Student: What is the target, and where does the binder sit?

Tutor: It is a BTB domain-containing protein from Deefgea, possibly just one domain of it. The binder, a nanobody, lies across several strands and a neighbouring loop. All structures and binding effects here are computed, not measured.

Student: I'll number each chain sequentially, without an antibody scheme.

The target is: MAEIKLKRTTWRGAILLEGTEPLMVKVSQASENQLELTSPNALPLDVVMRFYLDVLDASRKNHEYIPMKVKVAESVLVASAHVFRSKLKITQIDEKPLAMLKTALDALN

The starting nanobody, our first baseline, is: DVQLVESGGGLVQPGGSLRLSCAASESIASAKLLAWYRQGPGEQRELVAVITRDGDTDYADSVKGRFTISRDNAKNMVYLLMSNLRPEDTAVYYCNRNFRGPWGQGTQVTVSS

Predicted complex (target, then binder):
């Protein structure tokens, strides 16, 4: 039985938006198919967005960007902190980027 | 700090081509991600093209099929090949790394008949 286990992270990422600069976000938790992140602005619901996850490589010395497509499943305003907390599903990730994500997740404790 | 200097802009007619260049003050071989942005008159700066360290590329929908980003680590350069230019491509073009500043002066591209 495969269980989706979210791991705590300090990763960052960039959500690509049309017509503007990317939205920089902090990734608080991640798994092979989900992300939890915080952002200064609300994210559009039910819109597939391109996302680049910033992780450390196997040597833990160089950051790597993992491309994927994501969609917001849930989002809440954390009023006391003035940030939005969102759960995203990874809707598309190619084989090589997925292997990179798995390696980065395995490097977390 | 890494400085990135853009060049290669100019005046071109619709349908024309230009290649923009971005020279870095330090090696880009280990740069995680390099990107081109543009800012048109009265508009927000927008992402145009991205190239990762592994060579994966991505483009804004408005330029897909017309623009090509590339990198030459040996020459410490990033390029943007622009084809089939349109008046809407008129902007100051900026090169940057890791999705953030600081920003250079950019290079002006003007597409006008």
């Amino acid at each position: 039985m495969a269980e989706i286990k979210l791991k705590r992270t300090t990763w960052r990422g960039a959500i690509l938006l049309e017509g503007t600069e990317p939205l920089m976000v902090k990734v608080s938790q991640a798994s092979e198919n989900q992300l939890e992140l915080t952002s200064p602005n609300a994210l559009p619901l039910d819109v597939v967005m391109r996302f680049y996850l910033d992780v450390l490589d196997a040597s833990r010395k160089n950051h790597e960007y993992i491309p994927m497509k994501v969609k917001v499943a849930e989002s809440v305003l954390v009023a006391s902190a003035h940030v939005f907390r969102s759960k995203l599903k990874i809707t598309q990730i190619d084989e090589k980027p997925l292997a990179m994500l798995k390696t980065a997740l395995d490097a977390l404790n | 700090d890494v400085q990135l200097v853009e060049s290669g802009g100019g005046l071109v007619q619709p349908g024309g081509s230009l290649r923009l260049s971005c020279a870095a003050s330090e090696s880009i071989a280990s740069a995680k991600l390099l990107a081109w942005y543009r800012q048109g008159p009265g508009e927000q700066r927008e992402l145009v093209a991205v190239i990762t360290r592994d060579g994966d590329t991505d483009y804004a929908d408005s330029v897909k099929g017309r623009f090509t980003i590339s990198r030459d680590n040996a020459k410490n350069m990033v390029y943007l090949l622009m084809s089939n230019l349109r008046p809407e491509d008129t902007a100051v073009y900026y090169c940057n790394r890791n999705f953030r500043g600081p920003w250079g002066q950019g290079t002006q591209v003007t597409v006008s008949s």

The first round is N98K in CDR3, where Asn98 grazes target Tyr65. Does it retain, exceed or fall short of the baseline's binding?

Tutor: It is predicted to fall short. Lysine finds no steady partner, and binder Thr52 loses target Tyr52. The longer side chain may fit poorly.

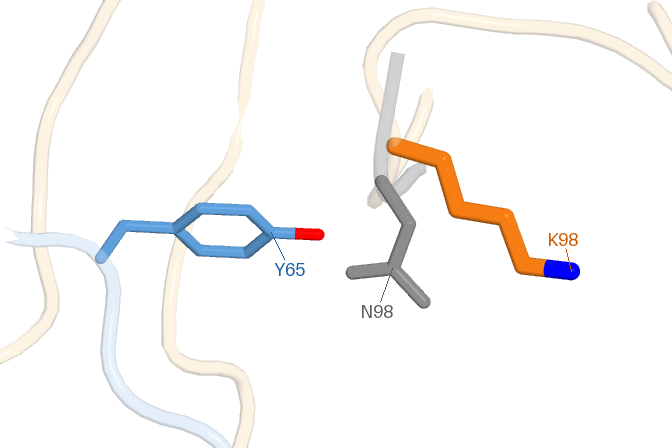
N98K beside target Tyr65, with the old side chain gray, the new one orange and target residues blue. The close-ups each come from a single predicted structure, whose polar contacts are dashed; the text follows the consensus of the predictions, so the two can differ.

Student: Arg100, also in CDR3, has no lasting target contact. Does R100W improve complementarity?

Tutor: No, predicted binding worsens. Tryptophan reaches target Met24, but binder Phe99 loses that same residue, so the new ring may displace a useful contact.

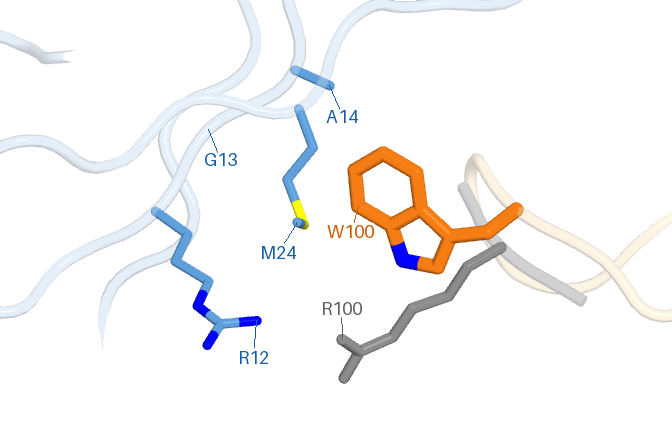
R100W with target Arg12, Gly13, Ala14 and Met24.

Student: Back to Asn98 and its light touch on target Tyr65. Does N98Q help or harm?

Tutor: It harms predicted binding. Glutamine holds nothing steadily, and a backbone hydrogen bond to target Thr20 and a salt bridge to target Glu64 disappear elsewhere. Extra length again seems unwelcome.

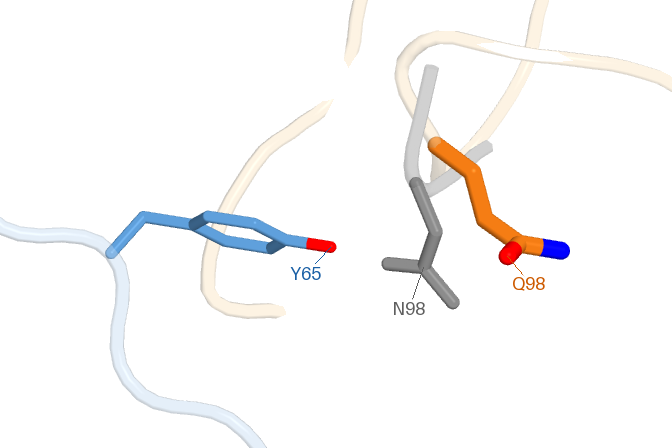
N98Q beside target Tyr65.

Student: In CDR1, Leu33 rests against target Tyr52 and Tyr65. How does L33Y compare with the baseline?

Tutor: It falls far short in the prediction, with no reliable placement on the target. A ring is probably too bulky beside those tyrosines.

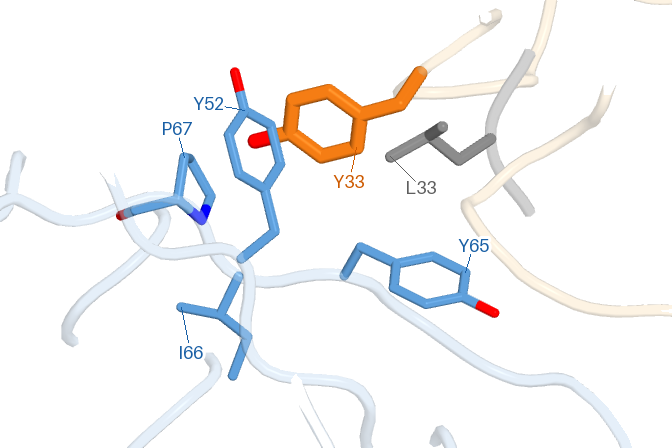
L33Y with target Tyr52, Tyr65, Ile66 and Pro67.

Student: Its neighbour Lys32 lies against target His63 and Tyr65. Does K32T improve the fit?

Tutor: Yes, predicted binding improves, making this the baseline. Threonine keeps both contacts and hydrogen-bonds to the backbone of His63. A compact side chain may settle more easily here.

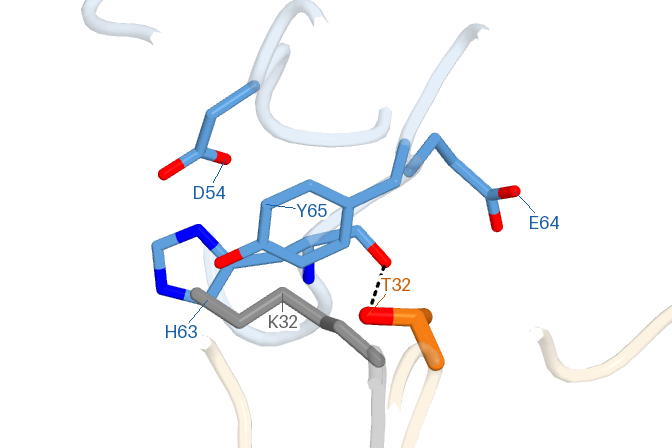
K32T with target Asp54, His63, Glu64 and Tyr65.

Student: Does L33F, replacing the leucine against target Tyr52 and Tyr65, help or harm?

Tutor: It greatly harms predicted binding, and the placement is again uncertain. Phenylalanine lacks tyrosine's hydroxyl, which points to the ring itself as the trouble.

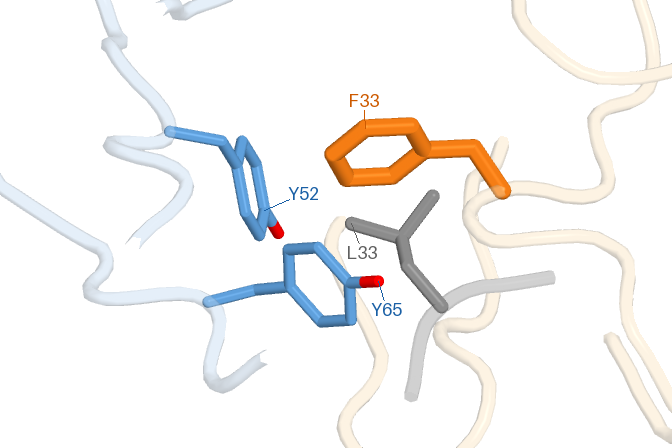
L33F with target Tyr52 and Tyr65.

Student: In CDR2, Asp58 forms a salt bridge with target Arg50. Does D58G match the baseline?

Tutor: It is predicted to exceed it, and becomes the baseline. Glycine only brushes target Arg50 and Tyr52, while binder Asp56 gains target Pro67 and Thr32 loses target His63. Perhaps the extra room outweighs the salt bridge.

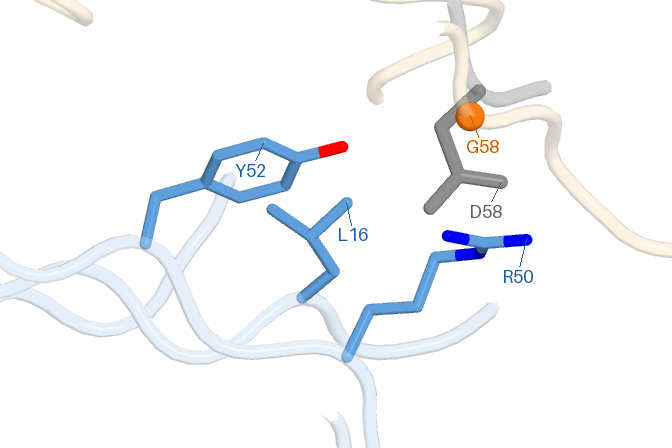
D58G with target Leu16, Arg50 and Tyr52.

Student: Next come T52K and D56Y together in CDR2. Binder Thr52 touches target Tyr52, and Asp56 touches target Pro67, near the like-charged target Asp94. Does complementarity improve?

Tutor: No, predicted binding worsens sharply. The lysine bonds to target Glu64 and the Tyr65 backbone, and the tyrosine meets target Tyr52 and Pro67. But binder Leu33, Tyr37 and Glu46 lose contacts, suggesting the added bulk shifts the nanobody. Neither replacement can be blamed alone.

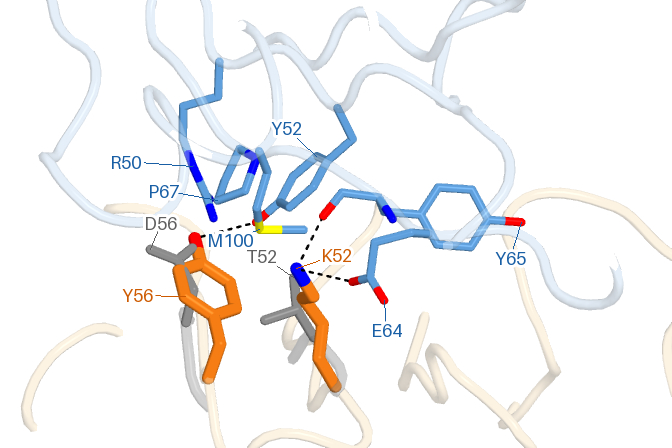
T52K and D56Y with target Arg50, Tyr52, Glu64, Tyr65, Pro67 and Met100.

Student: Does D56F by itself, at that contact with target Pro67, help or harm?

Tutor: It does great harm in the prediction, although the ring lies against target Pro67, Lys96 and Pro97. The contacts don't explain the loss.

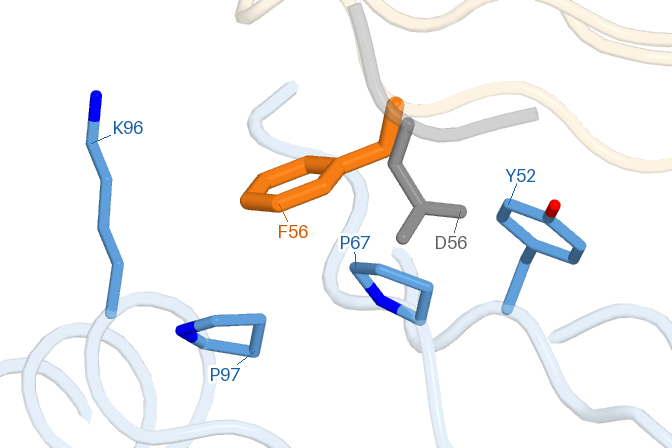
D56F with target Tyr52, Pro67, Lys96 and Pro97.

Student: Binder Asp54, in CDR2, pairs with target Lys96 and sits near target Glu64. Does D54E retain the baseline's binding?

Tutor: It is predicted to fall far short. Glutamate has no steady target contact, so the same charge with a longer reach apparently cannot substitute.

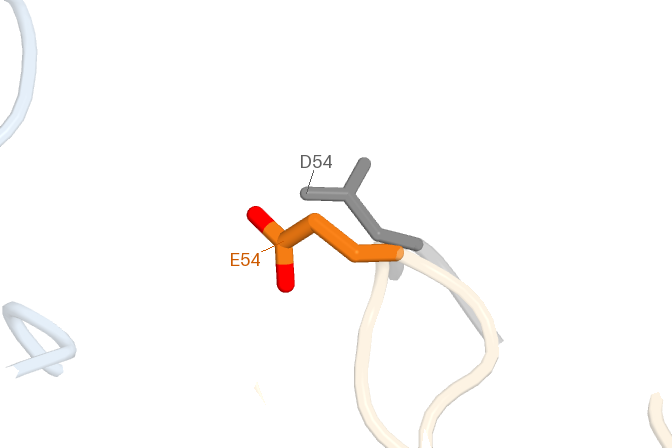
D54E, with the old binder laid onto the new pose and no target residue near enough to draw.

Student: Gly58 just skims target Arg50 and Tyr52. Does G58W improve the fit?

Tutor: No, predicted binding is far worse, and no dependable pose emerges. The space probably cannot hold so large a ring.

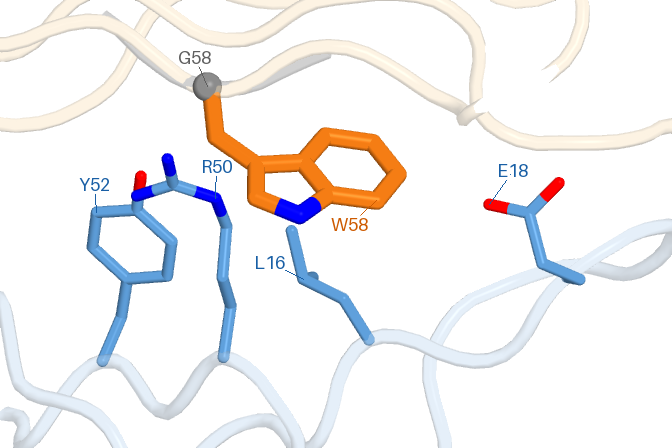
G58W laid onto the baseline's pose, with target Leu16, Glu18, Arg50 and Tyr52.

Student: Ala31, in CDR1, touches target Asn62. Does A31T help or harm?

Tutor: Neither, really, in the prediction, so the baseline stays. Threonine makes no lasting contact, suggesting that touch matters little.

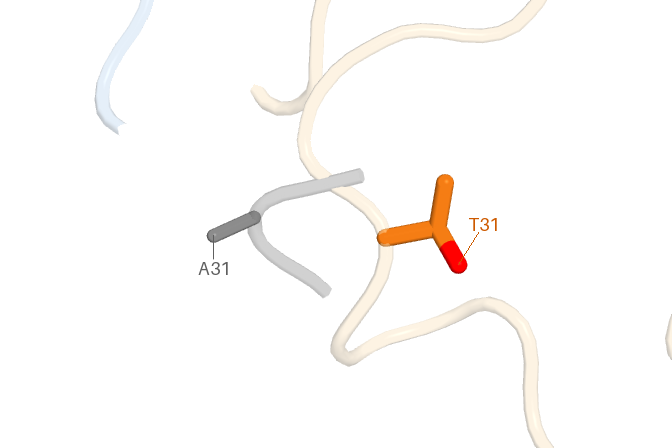
A31T, with the old binder laid onto the new pose and no target residue within drawing range.

Student: Phe99, in CDR3, nestles among target Ala14, Leu16, Pro22, Met24, Tyr52 and Tyr65. Where does F99W stand against the baseline?

Tutor: Far short, by the prediction. Tryptophan gains target Gly13 and Asp54 but loses Leu16, Pro22 and Tyr65. This largely hydrophobic pocket seems sized for phenylalanine.

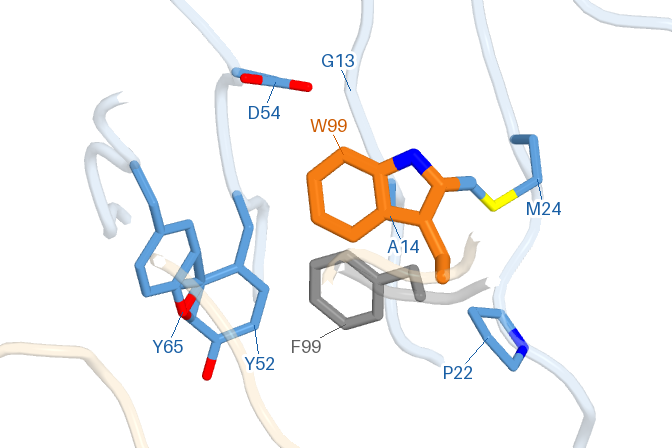
F99W with target Gly13, Ala14, Pro22, Met24, Tyr52, Asp54 and Tyr65.

Student: Tyr59, in CDR2, has no steady hold on the target. Does Y59V improve complementarity?

Tutor: No, predicted binding is about unchanged, and we keep tyrosine. Valine finds no partner either, so this side chain probably contributes little.

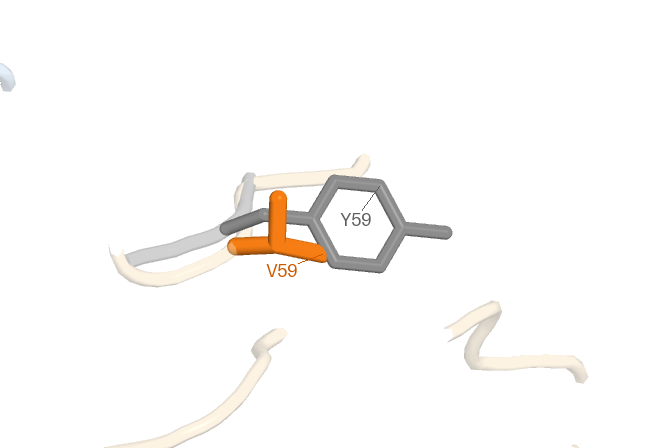
Y59V, with no target residue close enough to draw.

Student: Now T32P with G58S. In the baseline, Thr32 no longer has a steady contact, and Gly58 grazes target Arg50 and Tyr52. Does the pair help or harm?

Tutor: It helps predicted binding and becomes the baseline. Proline lies against target His63 and Tyr65, serine hydrogen-bonds to target Arg50 and Tyr52, and binder Arg53 gains a bond to the His63 backbone. Proline may steady CDR1 while serine adds bonds without crowding, but their contributions cannot be separated.

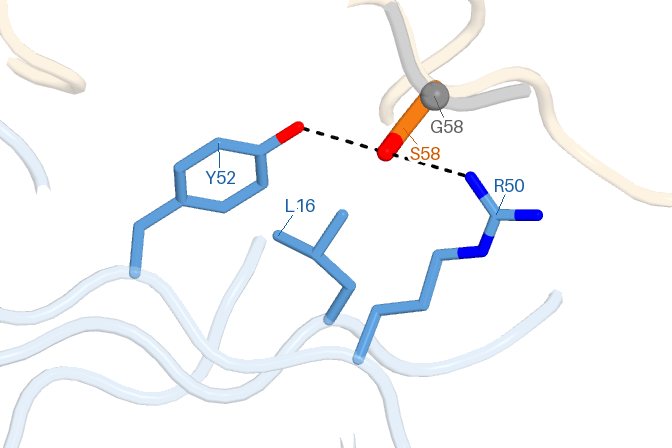
G58S with target Leu16, Arg50 and Tyr52.

Student: Thr57, in CDR2, makes a backbone hydrogen bond to target Arg50. Does T57I retain the baseline's binding?

Tutor: It is predicted to roughly retain it, and is not carried forward. Isoleucine only brushes target Arg50 and Tyr52, and binder Arg53 loses its salt bridge to target Glu64. The contacts leave unclear why this costs so little.

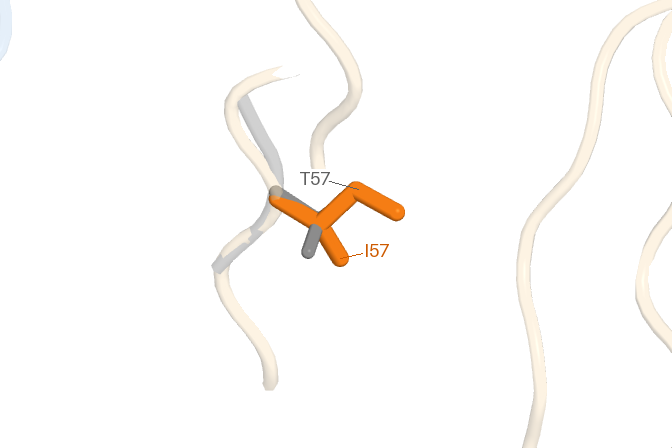
T57I, with no target residue near enough to show.

Student: Asn98 still grazes target Tyr65. Does N98D improve the fit?

Tutor: No, predicted binding stays about level, and asparagine remains. Aspartate keeps the same light touch. Given lysine and glutamine, length seems to matter here more than charge.

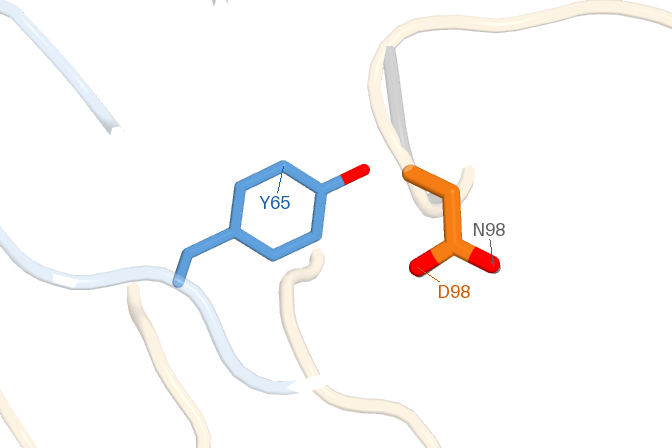
N98D beside target Tyr65.

Student: Which design is best overall?

Tutor: The one carrying K32P and D58S relative to the start. It is predicted to bind far better than the original, with a confidently modelled interface.

Its sequence is: DVQLVESGGGLVQPGGSLRLSCAASESIASAPLLAWYRQGPGEQRELVAVITRDGDTSYADSVKGRFTISRDNAKNMVYLLMSNLRPEDTAVYYCNRNFRGPWGQGTQVTVSS

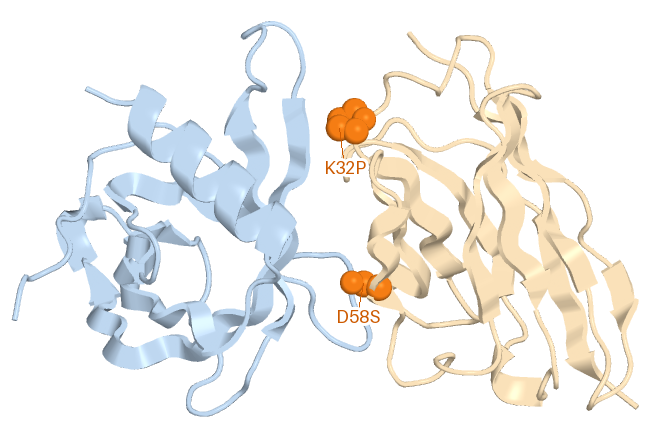
The final complex, with the target pale blue, the binder pale orange and side chains that differ from the start as orange spheres.

Student: So what does this target want from a binder?

Tutor: The predictions favor a snug hydrophobic centre: binder Phe99 in the pocket lined by target Leu16, Pro22, Met24, Tyr52 and Tyr65, and Leu33 against those two tyrosines. Around it they favor compact residues, such as proline or threonine at binder position 32 near target His63, serine or glycine at 58 near target Arg50, and aspartate at 54 facing target Lys96.

Framework residues Tyr37, Arg45, Leu47 and Asp61 hold the target loop from Glu18 to Pro22 in the model, though no round varies them.

Avoid rings at binder positions 33 and 56, tryptophan at 58, 99 and 100, and longer side chains at 54 and 98. Here, added bulk tends to lower predicted binding even when it makes new contacts.